Side-chain swaps in a minibinder against a GatB/YqeY domain

The target is a GatB/YqeY domain-containing protein from a Leptospiraceae bacterium.

Target sequence: MGQLQDKIEADLRHALKNRLQQELATLRLLKSDLQYELTKDGSSEMDDEQVKVVLKRAVKKRRESIEQFEKAGKTEQAAQEQAELEIIERYLPAAVSAAEVERLVDEVCASVNPTGPSDMGKVMGAVMGKLKGQNVEGKLVKDLVQKKLQTL

Starting minibinder: RVDYSNLSPDQLETLALTYRSMARVEYARSILTGAHDAARRYLRRLRDVIRRHPDPAQRAELQAQADRILR

All structures here are computed, and every statement about binding comes from a prediction of the interface rather than a measurement.

1. T18V is predicted to be beneficial. In the binder's first helix, T18 only grazes target L29 and S32, whereas valine sits against target S32 and Y36. Trading a hydroxyl for a methyl probably suits that aromatic neighbor. Nearby, binder T14 gains a hydrogen bond to target Q35, while binder D10 and E13 lose their salt bridges to target R28. This variant becomes the parent.

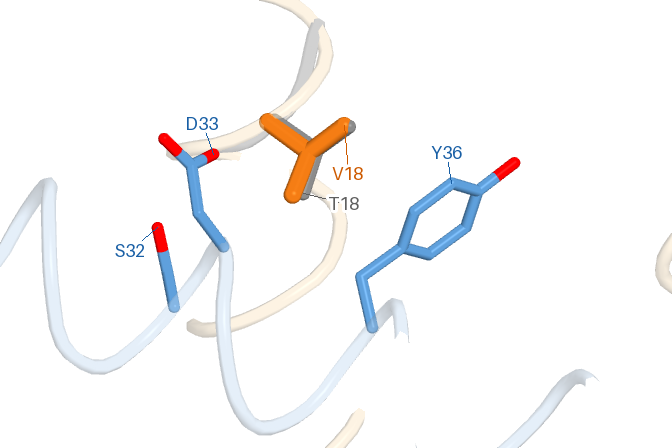
T18V near target S32, D33 and Y36, with the old binder overlaid on the new pose, the old side chain gray, the new one orange and target residues blue. The close-ups each come from a single predicted structure, whose polar contacts are dashed; some don't hold up in repeat predictions, and the text doesn't count them.

2. L17T+Y27H sharply decreases predicted affinity. In the parent, binder L17 lies against target R28, L29 and S32, and binder Y27 against target F69. Both replacements offer less nonpolar surface, but the variant cannot be placed reliably, and either swap could be responsible.

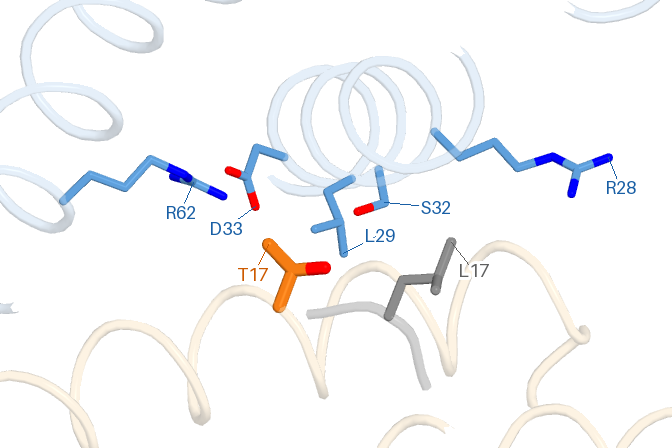
L17T overlaid on the parent's pose, with target R28, L29, S32, D33 and R62.

3. Y27R is strongly disfavored by the calculation, and no dependable pose emerges. This time position 27 changes alone, suggesting that a flexible, charged chain is a poor substitute for the aromatic ring beside target F69.

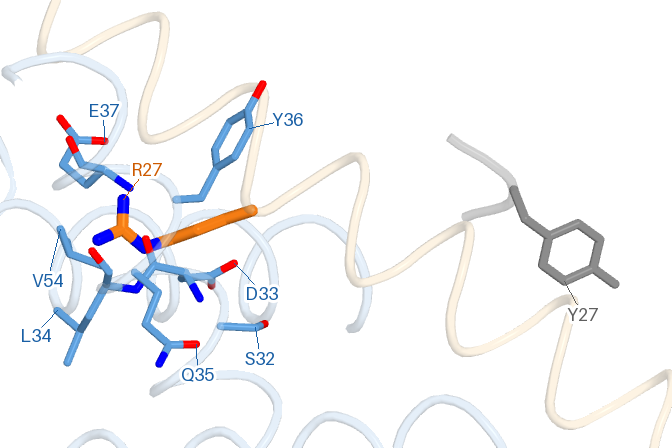
Y27R overlaid on the parent's pose, with target residues including S32, Q35 and Y36.

4. R24Y is predicted to be neutral. Binder R24 forms salt bridges with target E81 and E84, though it also sits near the like-charged target R62. Tyrosine finds no lasting partner and the binder docks differently, so the tie says little about arginine's value in the original pose. The parent stays.

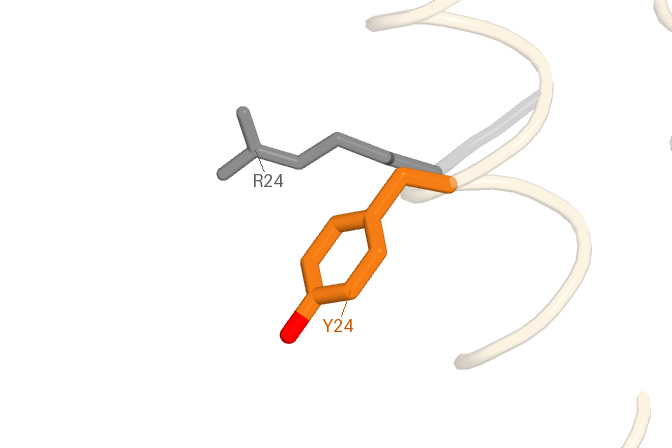
R24Y with the old binder overlaid on the new pose and no target residue near enough to draw.

5. With M22V, the design is expected to be a much weaker binder. Binder M22 reaches target Y36, but the shorter valine does not, and binder V18 loses its contact with that ring too. Methionine's length may help hold this nonpolar cluster together.

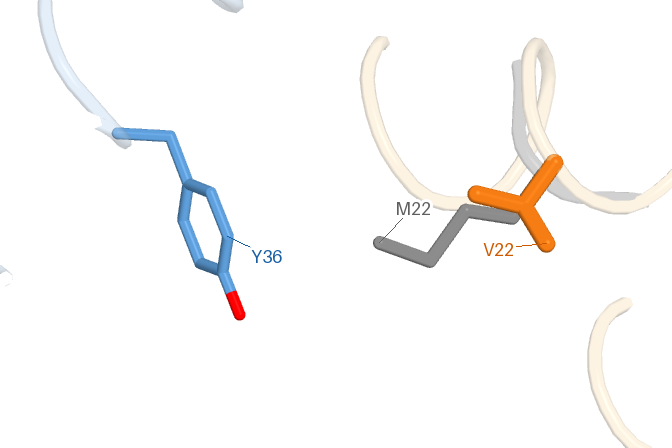
M22V beside target Y36.

6. L17Q+V25D leaves predicted affinity essentially unchanged. Binder L17's contacts with target R28, L29 and S32 disappear, as does binder V25's with target K61, and neither polar replacement engages the target consistently. The binder adopts another pose, and the contacts do not explain the tie. Neither swap is kept.

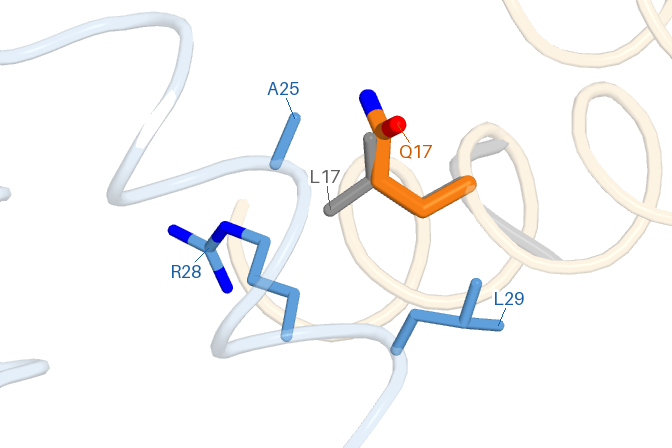
L17Q near target A25, R28 and L29, with the old binder overlaid on the new pose.

7. Y27D is computed to be highly unfavorable, leaving the docking uncertain. Aspartate puts a short, charged group where tyrosine meets target F69. Since arginine also fares badly here, loss of the ring is a likelier cause than the sign of the charge.

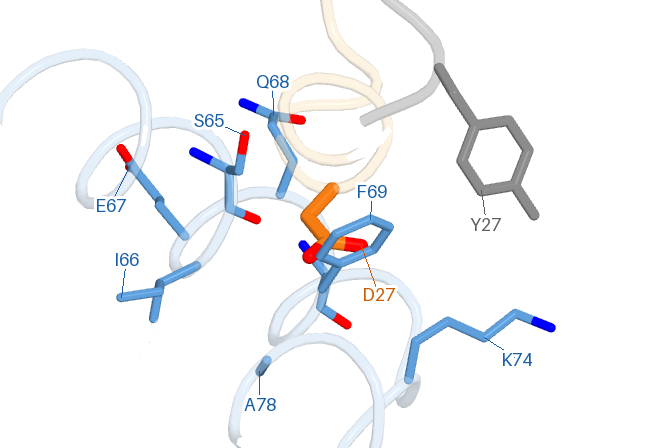
Y27D overlaid on the parent's pose, with target residues including S65, Q68 and F69.

8. The calculation is indifferent to L32D. Binder L32 rests against target K71 and A72, and aspartate exchanges that packing for a salt bridge to target K71. Farther along the helix, binder D10, E13 and T14 make polar contacts with target R28, while contacts with target S32 and Q35 are lost. These gains and losses may cancel, and the parent keeps leucine.

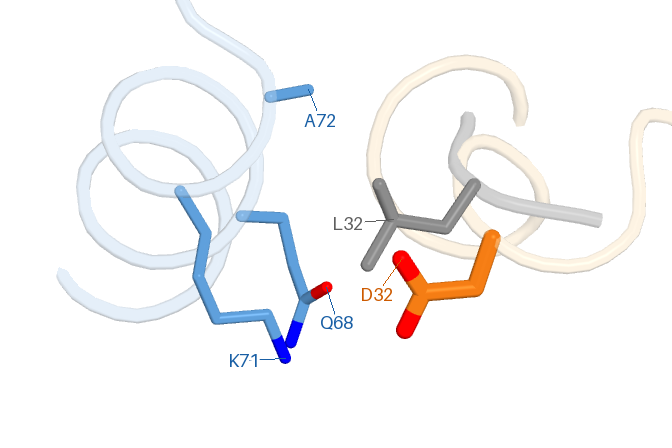
L32D with target Q68, K71 and A72.

9. Predicted affinity decreases steeply with V18N+A28N, and the complex has no trustworthy pose. Binder V18 normally meets target S32 and Y36, while binder A28 nestles against target S65 and F69. Asparagine brings a polar amide to both nonpolar contacts and may also crowd position 28, but the effects cannot be separated.

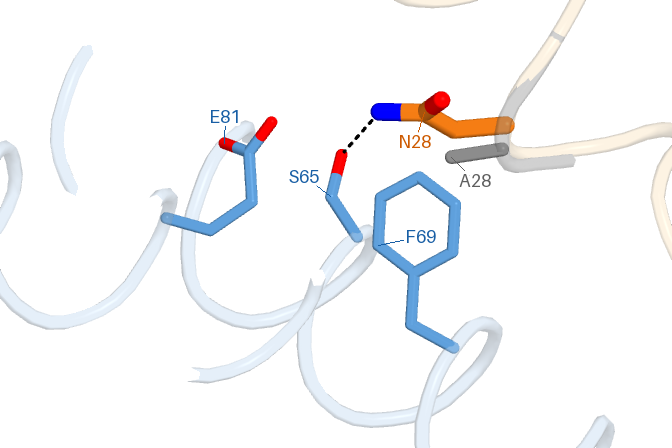
A28N with target S65, F69 and E81.

10. L15I+R24D is predicted to be severely deleterious. The variant's placement is unresolved, but in the parent binder L15 touches target Y36 and binder R24 pairs with target E81 and E84. Aspartate could repel those glutamates, although isoleucine's branching near the backbone may also contribute.

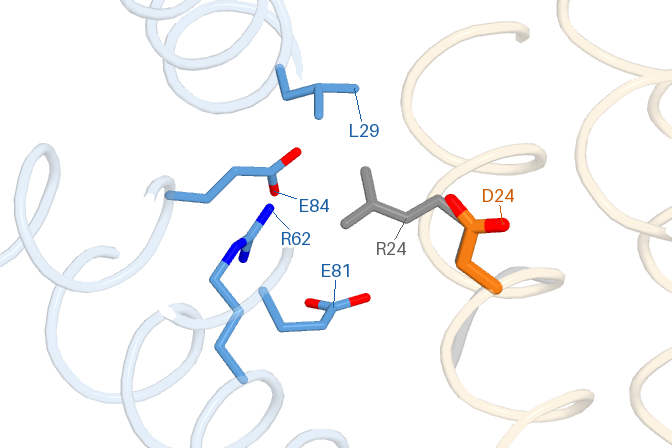
R24D overlaid on the parent's pose, with target L29, R62, E81 and E84.

11. L15F makes no appreciable difference to predicted affinity. Phenylalanine leans on target Y36 just as leucine does. The site apparently has room for a ring without rewarding it, so leucine stays.

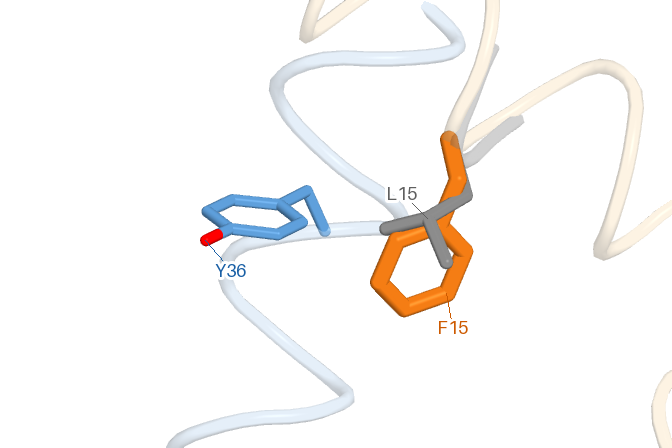
L15F beside target Y36.

12. For R29Y, the calculation is strongly unfavorable and gives no reliable arrangement of the chains. Binder R29 forms a salt bridge with target E64, which tyrosine cannot reproduce. The cost could come from the missing charge or from fitting a bulky ring there.

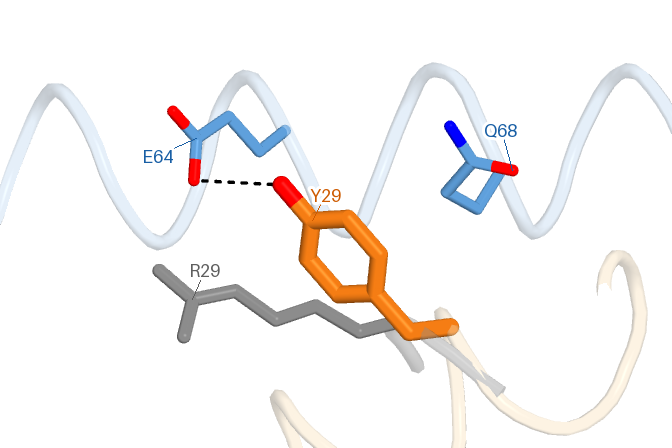
R29Y with target E64 and Q68.

13. L32V is expected to give a far weaker binder, with no well-defined pose. Valine may be too short to match leucine's packing against target K71 and A72, and it is less comfortable in a helix. The tolerated aspartate is also short, but offers a salt bridge in exchange.

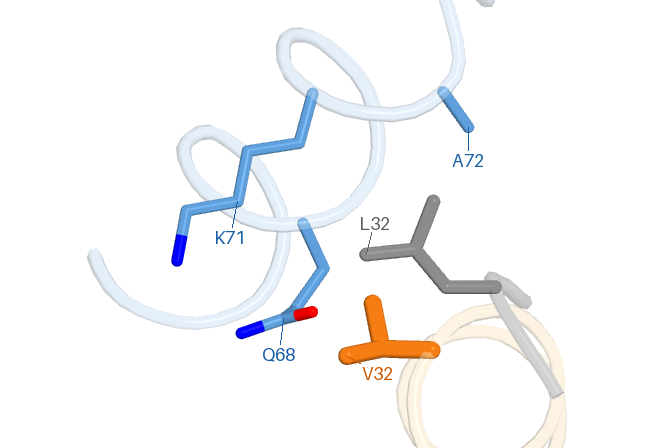
L32V overlaid on the parent's pose, with target Q68, K71 and A72.

14. L17M+R29L is heavily disfavored by the calculation. Methionine changes the shape presented to target R28, L29 and S32, while leucine removes the charge paired with target E64. With the docking uncertain and both swaps made together, neither can be singled out.

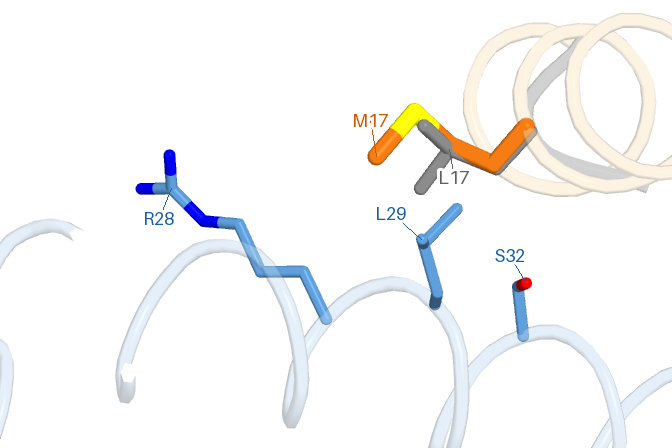
L17M overlaid on the parent's pose, with target R28, L29 and S32.

15. V25F increases predicted affinity. Binder V25 touches target K61, and phenylalanine extends that contact to target E64. Both target residues have nonpolar carbons beneath their charged tips, which a broad ring can plausibly cover. Binder I31 loses touch with target F69, but the variant still becomes the new parent.

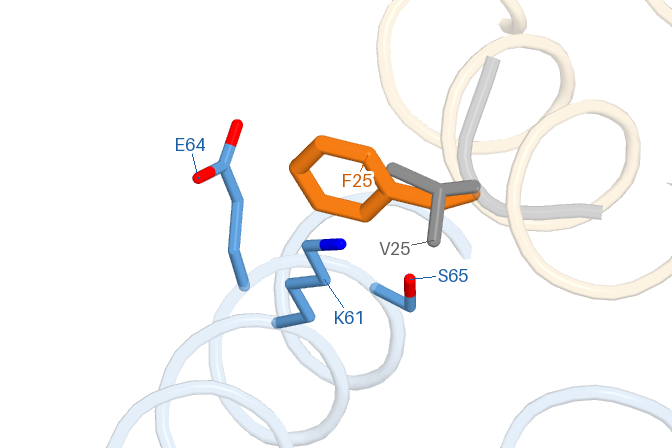
V25F with target K61, E64 and S65.

16. R29A+R71Q is computed to be neutral. Alanine gives up binder R29's packing and salt bridge with target E64 and only brushes target Q68; binder F25 also slips off target E64. At the binder's C-terminus, glutamine loses arginine's faint contact with target Q77. The salt bridge seems dispensable in this setting, so the earlier tyrosine and leucine may have fit poorly at position 29. The parent is retained.

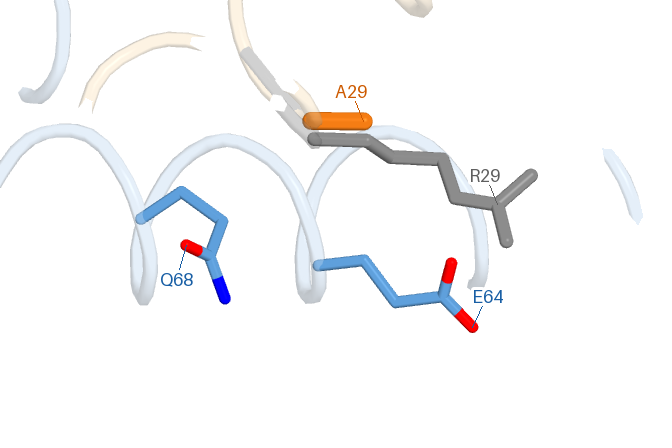
R29A with target E64 and Q68.

17. R20Y+Q58M is favored by the calculation. Binder R20 only skims target L29, whereas tyrosine settles against it, a reasonable match of ring and aliphatic side chain. In the binder's third helix, Q58 has no persistent target partner and methionine lightly touches target R28, which also gains a salt bridge from binder E61. Neither swap is tested alone, and both pass into the new parent.

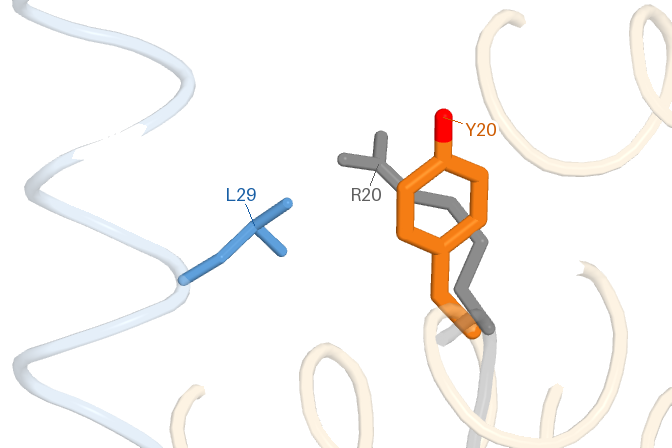
R20Y beside target L29.

18. I31V+A38R has a neutral predicted effect. Valine preserves binder I31's contacts with target Q68, F69, A72 and K74, so the extra carbon appears unnecessary. Position 38, in the binder's second helix, makes no sustained contact as either alanine or arginine. Neither swap is carried forward.

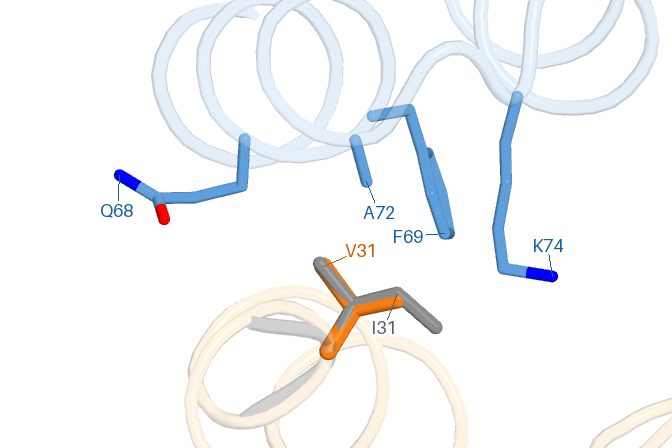
I31V with target Q68, F69, A72 and K74.

The best design is variant 17, carrying T18V+R20Y+V25F+Q58M. It is expected to be a much stronger binder than the starting design, and its interface is modelled with confidence.

Final sequence: RVDYSNLSPDQLETLALVYYSMARFEYARSILTGAHDAARRYLRRLRDVIRRHPDPAMRAELQAQADRILR

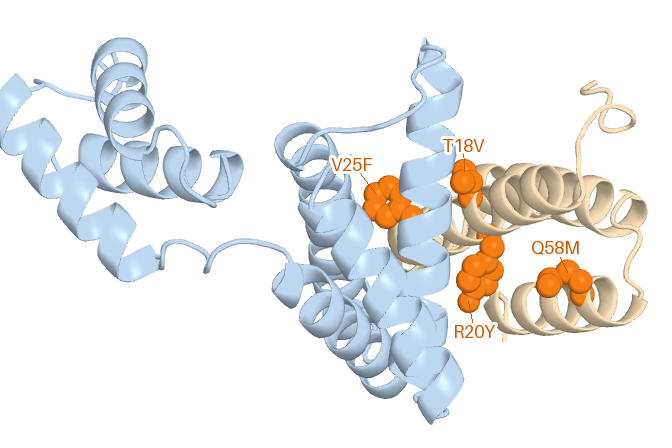
The final complex, with the target pale blue, the binder pale orange and side chains that differ from the start as orange spheres.

For this target, the predictions favor a binder whose first helix lays nonpolar side chains across two patches. Around target L29, S32 and Y36, they favor valine at binder position 18, the long methionine at 22, and leucine or phenylalanine at 15. Binder L17 and Y20 cover target L29, although neither is assessed alone. On the patch running from target K61 to K74, they favor phenylalanine at binder position 25, tyrosine at 27 and isoleucine or valine at 31, with the small A28 tucked against target S65 and F69. Binder position 32 accepts leucine, or an aspartate that pairs with target K71.

Polar contacts complete the modelled interface: binder E13 and E61 with target R28, binder T14 with target Q35, and binder R24 with target E81 and E84. The predictions argue against either charge at binder position 27, valine at 22 or 32, and tyrosine at 29. Asparagine at 18 and 28 and aspartate at 24 also deserve caution, though that evidence comes only from paired swaps.